Nanobody mutations at an M23 peptidase domain

An arginine on a target loop stands out at this site, meeting both the framework and the CDR3 loop of the starting nanobody. The target is the peptidase M23 domain-containing protein from Longimonas. All structures here are computed, so every effect on binding is a prediction rather than a measurement.

Target sequence: MLRRTPDTLHPVIYFPEETPSPVVDLTETYDREQLRAMTWAIGRYNEVRTQAMYSTPQYDAARRVHMGIDIWAPAGTPVHACAKGVIADCAYHDEPGNYGGTVITRHDTLADAPLWILHGHLARQSAMQHTPGDAIDAGAIIGALGDAHENGGWVPHLHIQLAWHAPKQADYPGVVRLDERAAAVQRYPDPRWVLGPVY

Starting nanobody: QVQLQESGGGLVQAGGSLRLSCAASGSISSNNEMGWYRQAPGKQRELVAAIFDDGFAVYANSVKGRFTISRDNAANTVYLQMNSLKPEDTAVYYCNVAGYRGAGGSTDYWGQGTQVTVSS

Structure prediction before any mutation:
């Protein structure tokens, strides 16, 4: 599983020094204007979220257990590789409510098995600059957060998600059903392993 | 849009075996999970086993070591081999296909269920 090497990981995103990052509770309410006014807020992994957060709820309304961590930050904020690795895939997912600019990295030294990390809601050109197979160093800028027109229509934030399996089409499920939760946590481990104890 | 056909249920004595199968017809997303859930009278539906398109499988603790899930991706078919059956395994077993697409979108399909009855 994941090895404990916290002092060797580079920050994925640099938080402002002065302000502790608030943790947003999305279990009952979702307020886009509040999120726009907040910066550097954190949305939890494995949170059972209100249906209001997902824009087409009638088709997949039961899917609301969050499999990544969200970090609300201004568009243009740089996103960094947490460790040496490679670009596994990149894509632009332009459907409303989807990931927008997306970069998935692969790391062979963080665990007993290969670990993939999805970085979503990036600006299109910043995500699409890469070629799968490109080597990356710890701390390399791999993209920047996108504005709503290119991030899937969201208030600007990073969605970061870990996976134990190779992606298809630069994609992982960002939310699952409550009855899928036990299976999903075995496939998509807690991103605090790479972010540290951000909450 | 996706139709699921379950088969293989029935009556069996405790200690016996059954094999469930479920064939999916229609289009499923490339990222998907197929699985088996069960519901006994008066209880909530619970996960029995699920298997992803890459073969990664998970099991409920109550069936681990006795049940094996597998899939044939070319046939879009999922199987549940149930060994060492116990009376508490008696339930309606439902096939599920969960297609995943992106940050928030996905589609679920459920079969009509097949009865499994384990006599003591």

Numbering runs sequentially along each chain, without an antibody scheme. Each design makes one mutation in the reference, the best nanobody so far, and is compared with it.

1. What follows from mutating alanine 103 to isoleucine? This CDR3 alanine packs against target Asn98 and Tyr99, and its backbone hydrogen-bonds to Asn98. Prediction: The modelled interaction gets weaker. Isoleucine adds packing on target Tyr59, Trp154 and Gly174, and backbone bonds to Gly174 and Val175. However, binder Gly102 loses its bond to Gly174, and binder Ser30 its bond to target Gln169. The extra bulk may shift the loop.

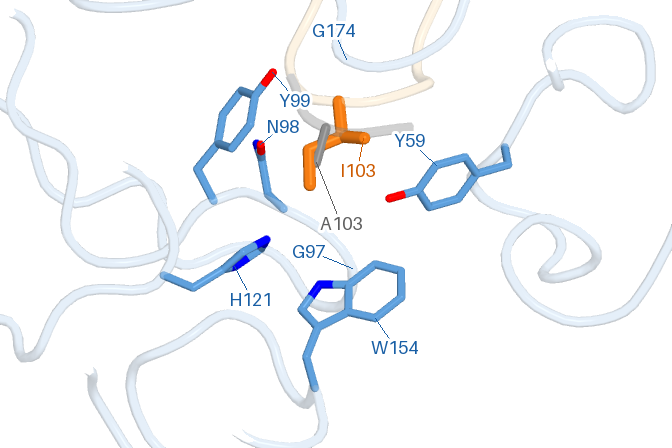
Alanine 103 to isoleucine near target Asn98, Tyr99 and Trp154, with the old side chain gray, the new one orange and target residues blue. Each close-up shows one of several predicted models, with close polar atoms joined by dashes; a bond that most other predictions lack is treated as absent in the text.

2. How does arginine 101 to valine fare? This CDR3 arginine only brushes target Glu95 and Asp171. Prediction: The mutation is expected to be harmless, with no clear gain. Valine packs against target Tyr59, perhaps trading one modest contact for another. The reference keeps arginine.

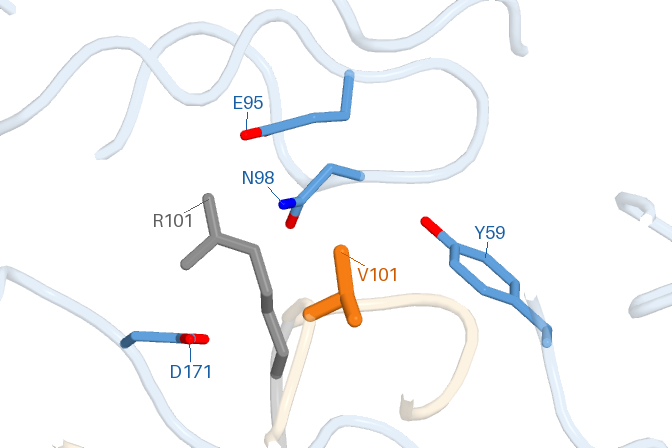
Arginine 101 to valine beside target Tyr59, Glu95 and Asp171.

3. What does glycine 102 to alanine do? The backbone of this CDR3 glycine hydrogen-bonds to target Asp171 and Gly174. Prediction: The design is a far poorer predicted binder. No reliable pose emerges. Those bonds may require a close approach or a backbone shape that even a methyl group prevents.

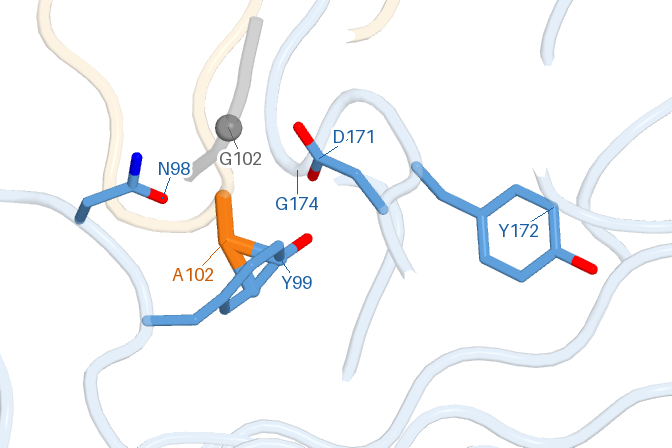
Glycine 102 to alanine near target Asp171, Tyr172 and Gly174.

4. And alanine 103 to glycine? This removes the binder's methyl group beside target Asn98 and Tyr99. Prediction: The mutation is expected to reduce affinity, and the binder's placement becomes uncertain. Glycine probably gives up useful packing and loosens the loop.

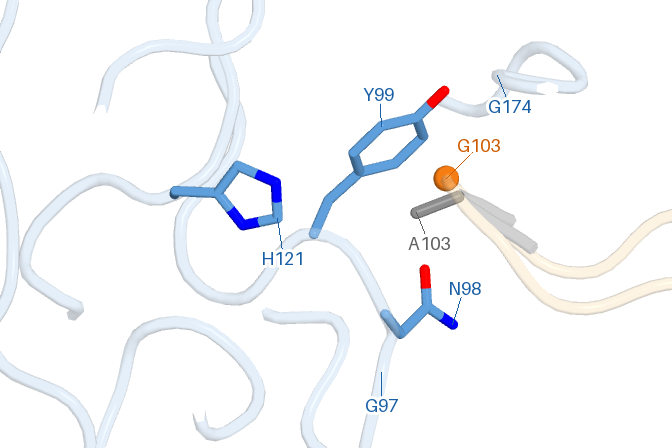
Alanine 103 to glycine beside target Asn98 and Tyr99.

5. What comes of asparagine 96 to aspartate? This asparagine, at the base of CDR3, makes only glancing contact with target Arg177. Prediction: The design is inferior by the score. Aspartate forms a salt bridge with Arg177, so the contacts do not explain the loss. Possibly the charge is costly to bury where binder Asp108 already pairs with that arginine.

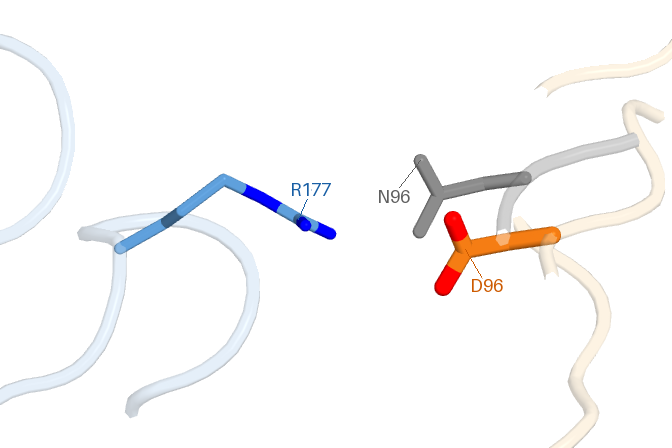
Asparagine 96 to aspartate next to target Arg177.

6. How does the complex respond to threonine 107 to tyrosine? This CDR3 threonine has no lasting contact with the target. Prediction: The modelled interaction gets much weaker. With no dependable pose, the cause is unclear, though a large ring might crowd the target or reshape CDR3.

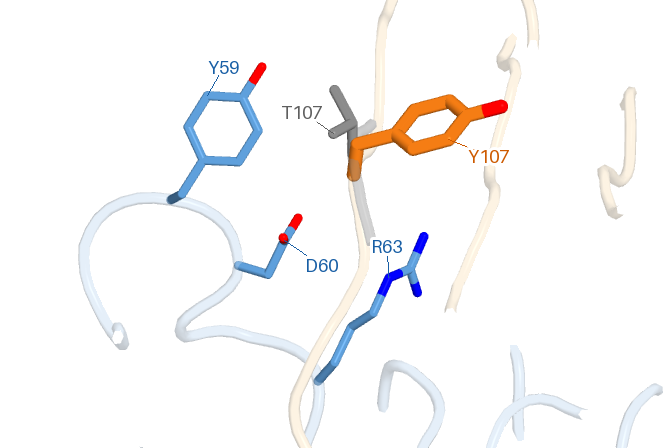
Threonine 107 to tyrosine, laid onto the earlier design's pose, near target Tyr59, Asp60 and Arg63.

7. What is the effect of valine 58 to leucine? This CDR2 valine rests against Ala183 and Gln186 on a target helix. Prediction: The mutation is predicted to be harmful. The complex cannot be placed with confidence. A longer side chain may fit poorly against the helix, and leucine suits a beta strand less well than valine does.

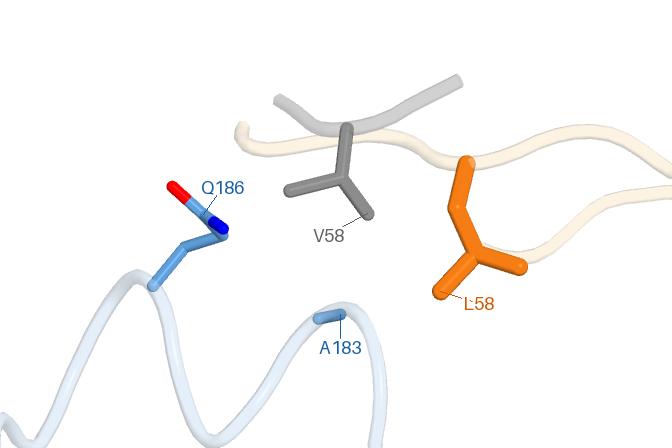
Valine 58 to leucine facing target Ala183 and Gln186.

8. What about glycine 104 to leucine? This CDR3 glycine grazes target Tyr54, Gly97 and Val175. Prediction: The design is a better predicted binder and becomes the reference. Leucine packs against target Glu95 and Gly97, while binder Ser106 loses its hydrogen bond to target Arg63. Covering more of the target loop probably outweighs that loss.

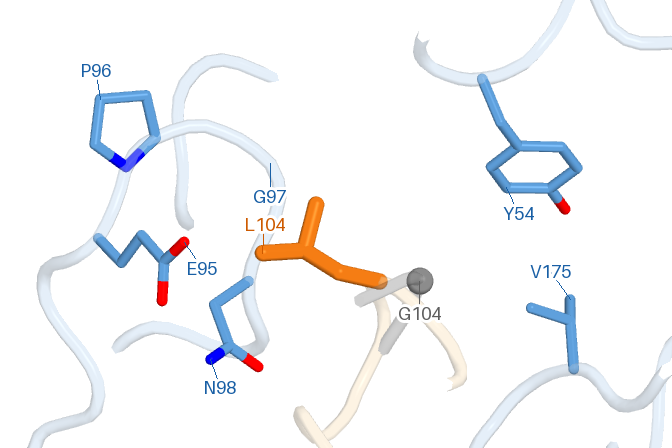
Glycine 104 to leucine near target Glu95, Pro96 and Gly97.

9. How does alanine 103 to aspartate turn out, with Leu104 now beside it? The binder's alanine still touches target Asn98 and Tyr99. Prediction: The modelled interaction gets weaker. Aspartate keeps those contacts and adds a hydrogen bond to target His121, which may not repay the cost of stripping water from its charge. Together, the substitutions here suggest a space suited to a small nonpolar group.

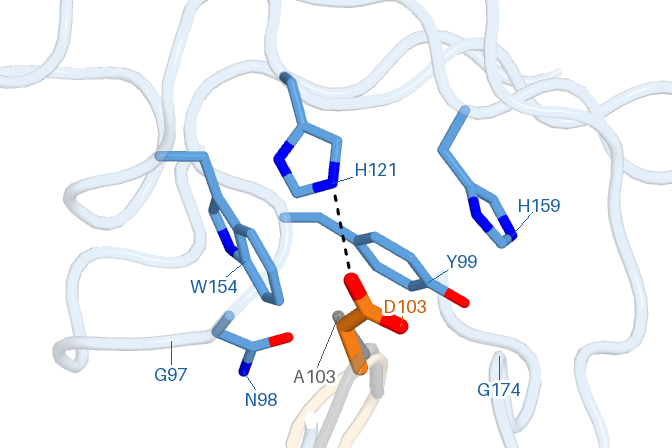
Alanine 103 to aspartate among target Asn98, Tyr99 and His121.

10. What happens with glycine 105 to tyrosine? This CDR3 glycine lightly touches target Pro173 and Val175. Prediction: The design is far inferior by the score. Tyrosine packs on target Gln58 and Glu95 and hydrogen-bonds to the Pro96 backbone, and contacts appear at binder Leu47, Ala50 and Phe52. But binder Gly102 loses its bond to target Gly174, binder Leu104 leaves Glu95, and binder Asn31 releases target Lys168. The ring seems to push CDR3 out of position.

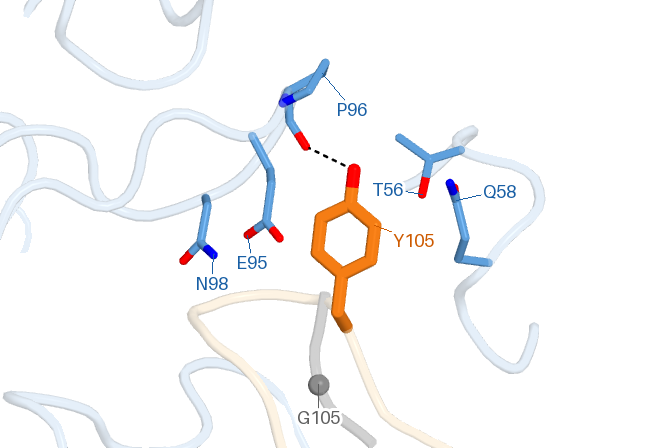
Glycine 105 to tyrosine, with the old binder laid onto the new pose, near target Gln58, Glu95 and Pro96.

11. What results from serine 30 to alanine? In the current reference, this CDR1 serine only skims target Lys168 and Gln169. Prediction: The modelled interaction stays about the same. Alanine skims the same residues, and binder Asp53 gains packing on Lys168. The hydroxyl appears to contribute little, but the reference retains it.

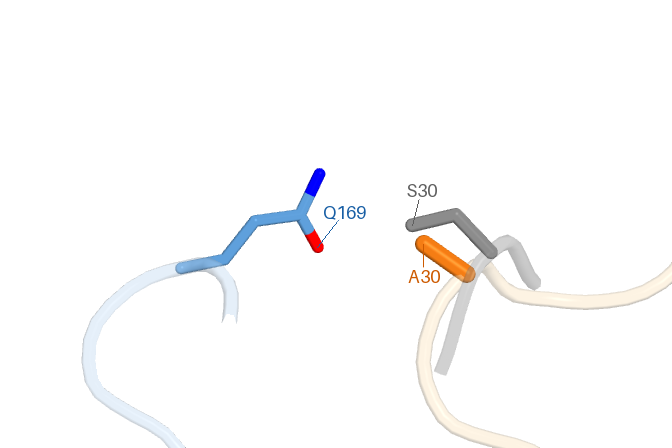
Serine 30 to alanine beside target Gln169.

12. How does tyrosine 100 to valine compare? This CDR3 ring lies against target Pro173. Prediction: The mutation is expected to reduce affinity sharply. No trustworthy pose is found. Aromatic rings stack well on proline, and valine probably lacks the reach and flat face to do so.

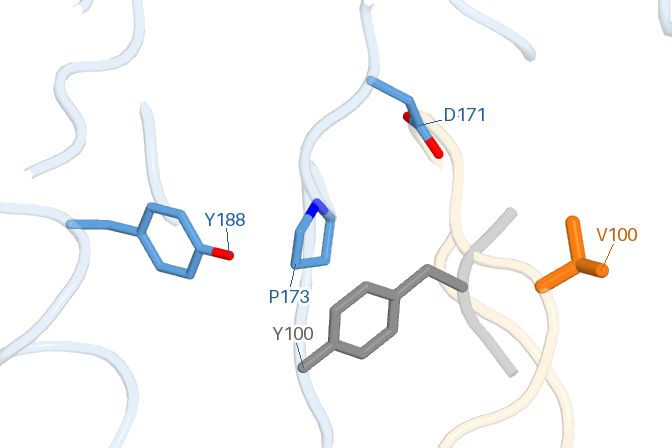
Tyrosine 100 to valine near target Asp171, Pro173 and Tyr188.

13. What does phenylalanine 52 to leucine bring? This CDR2 ring packs against target Arg187. Prediction: The modelled interaction gets much stronger, and this design is the new reference. Leucine touches target His165 as well as Arg187. Binder Phe56 gains packing on target Trp164 and a backbone bond to Arg187, while framework Leu47 meets target Ala182. The smaller side chain may let this whole face settle closer.

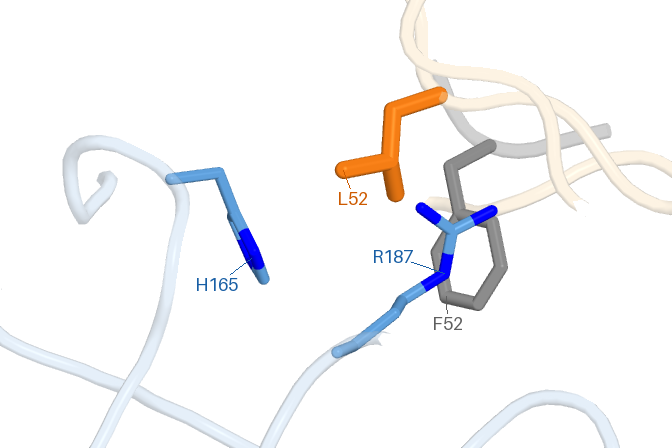
Phenylalanine 52 to leucine by target His165 and Arg187.

14. What of tyrosine 100 to tryptophan? The binder's tyrosine still sits on target Pro173. Prediction: The mutation is expected to enhance affinity and is carried forward. Tryptophan keeps the proline contact and extends to target His165 and Tyr172. Taken with the valine result, this suggests the patch favors a broad aromatic surface.

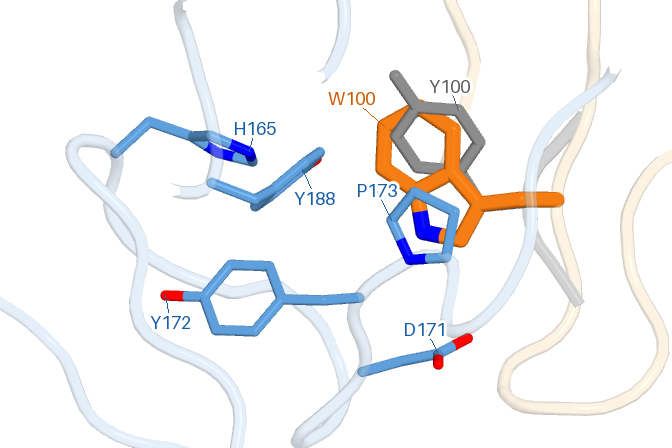
Tyrosine 100 to tryptophan among target His165, Tyr172 and Pro173.

15. What changes with aspartate 53 to proline? This CDR2 aspartate forms a salt bridge with target Lys168. Prediction: The design is a poorer predicted binder. Proline hardly reaches the lysine, and hydrogen bonds vanish between binder Ser30 and Lys168 and between binder Tyr37 and target Arg177. Proline offers the lysine no polar side chain and may also strain the turn.

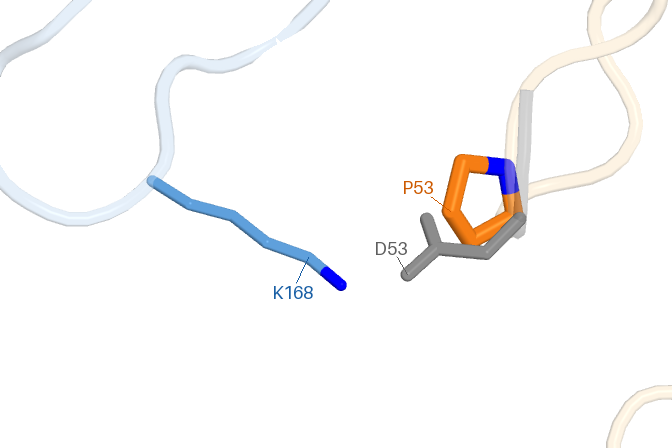
Aspartate 53 to proline facing target Lys168.

16. How does valine 58 to methionine play out? The binder's valine now packs on target Ala183, Gln186 and Arg187. Prediction: The mutation is predicted to be harmful. Methionine touches the same residues, but binder Ala50 and Phe56 lose their backbone bonds to Arg187, and binder Leu47 leaves target Ala182. Like leucine, it may be too long to let the helix sit close.

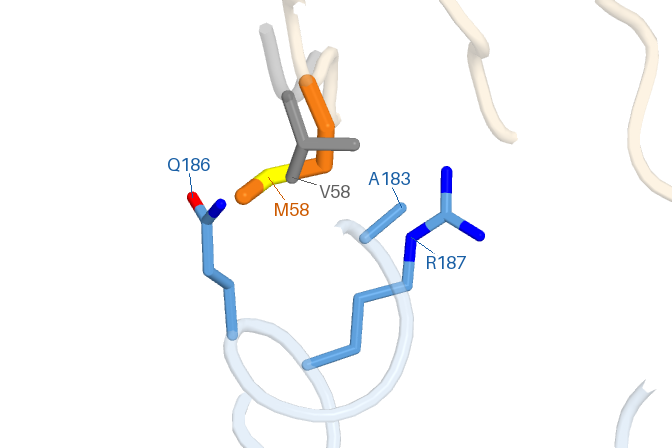
Valine 58 to methionine against target Ala183, Gln186 and Arg187.

17. Where does aspartate 53 to serine lead? The binder's aspartate again starts out paired with target Lys168. Prediction: Expected affinity is essentially unchanged, so the reference stands. Serine hydrogen-bonds to the lysine, apparently an adequate substitute for the salt bridge. Binder Ser30 loses its backbone bond to Lys168 here too, so that loss alone is unlikely to explain the proline result.

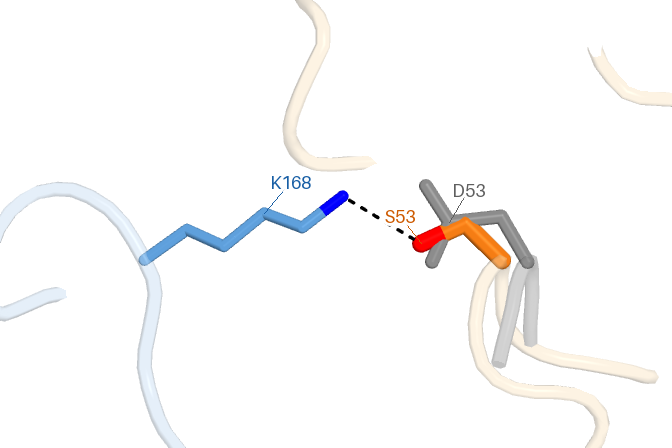
Aspartate 53 to serine next to target Lys168.

The best design overall is design 14, which combines glycine 104 to leucine, phenylalanine 52 to leucine and tyrosine 100 to tryptophan. It is a far better predicted binder than the starting nanobody, and its interface is modelled with confidence.

Final nanobody: QVQLQESGGGLVQAGGSLRLSCAASGSISSNNEMGWYRQAPGKQRELVAAILDDGFAVYANSVKGRFTISRDNAANTVYLQMNSLKPEDTAVYYCNVAGWRGALGSTDYWGQGTQVTVSS

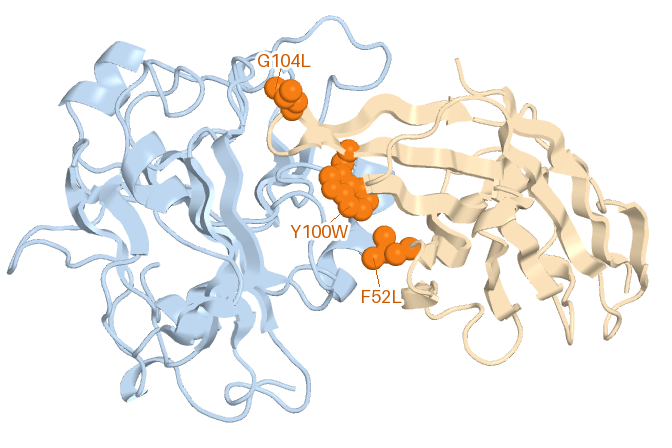
The whole final complex, with the target pale blue, the binder pale orange and the side chains that differ from the start as orange spheres.

What does this target want from a binder? In CDR3, the predictions favor a broad aromatic at position 100, over target His165, Tyr172 and Pro173, and leucine at 104, against the target loop around Gly97. Between them, they favor glycine at 102 and alanine at 103, whose backbones bond to the target.

In CDR2, the predictions favor compact aliphatic side chains against the helix bearing target Arg187: leucine at 52 and valine at 58. Position 53 does best with a polar partner for target Lys168, charged or neutral. Binder Tyr37, Asn96, Asp108 and Trp110 surround target Arg177 in the final model, though only Asn96 is tested. Binder positions 30 and 101 tolerate the substitutions tried.

The predictions argue against a side chain at 102, a small one at 100, tyrosine at 105 or 107, longer residues at 58, proline at 53, isoleucine or glycine at 103, and negative charge at 96 or 103. New contacts appear to help most when the surrounding backbone bonds stay intact.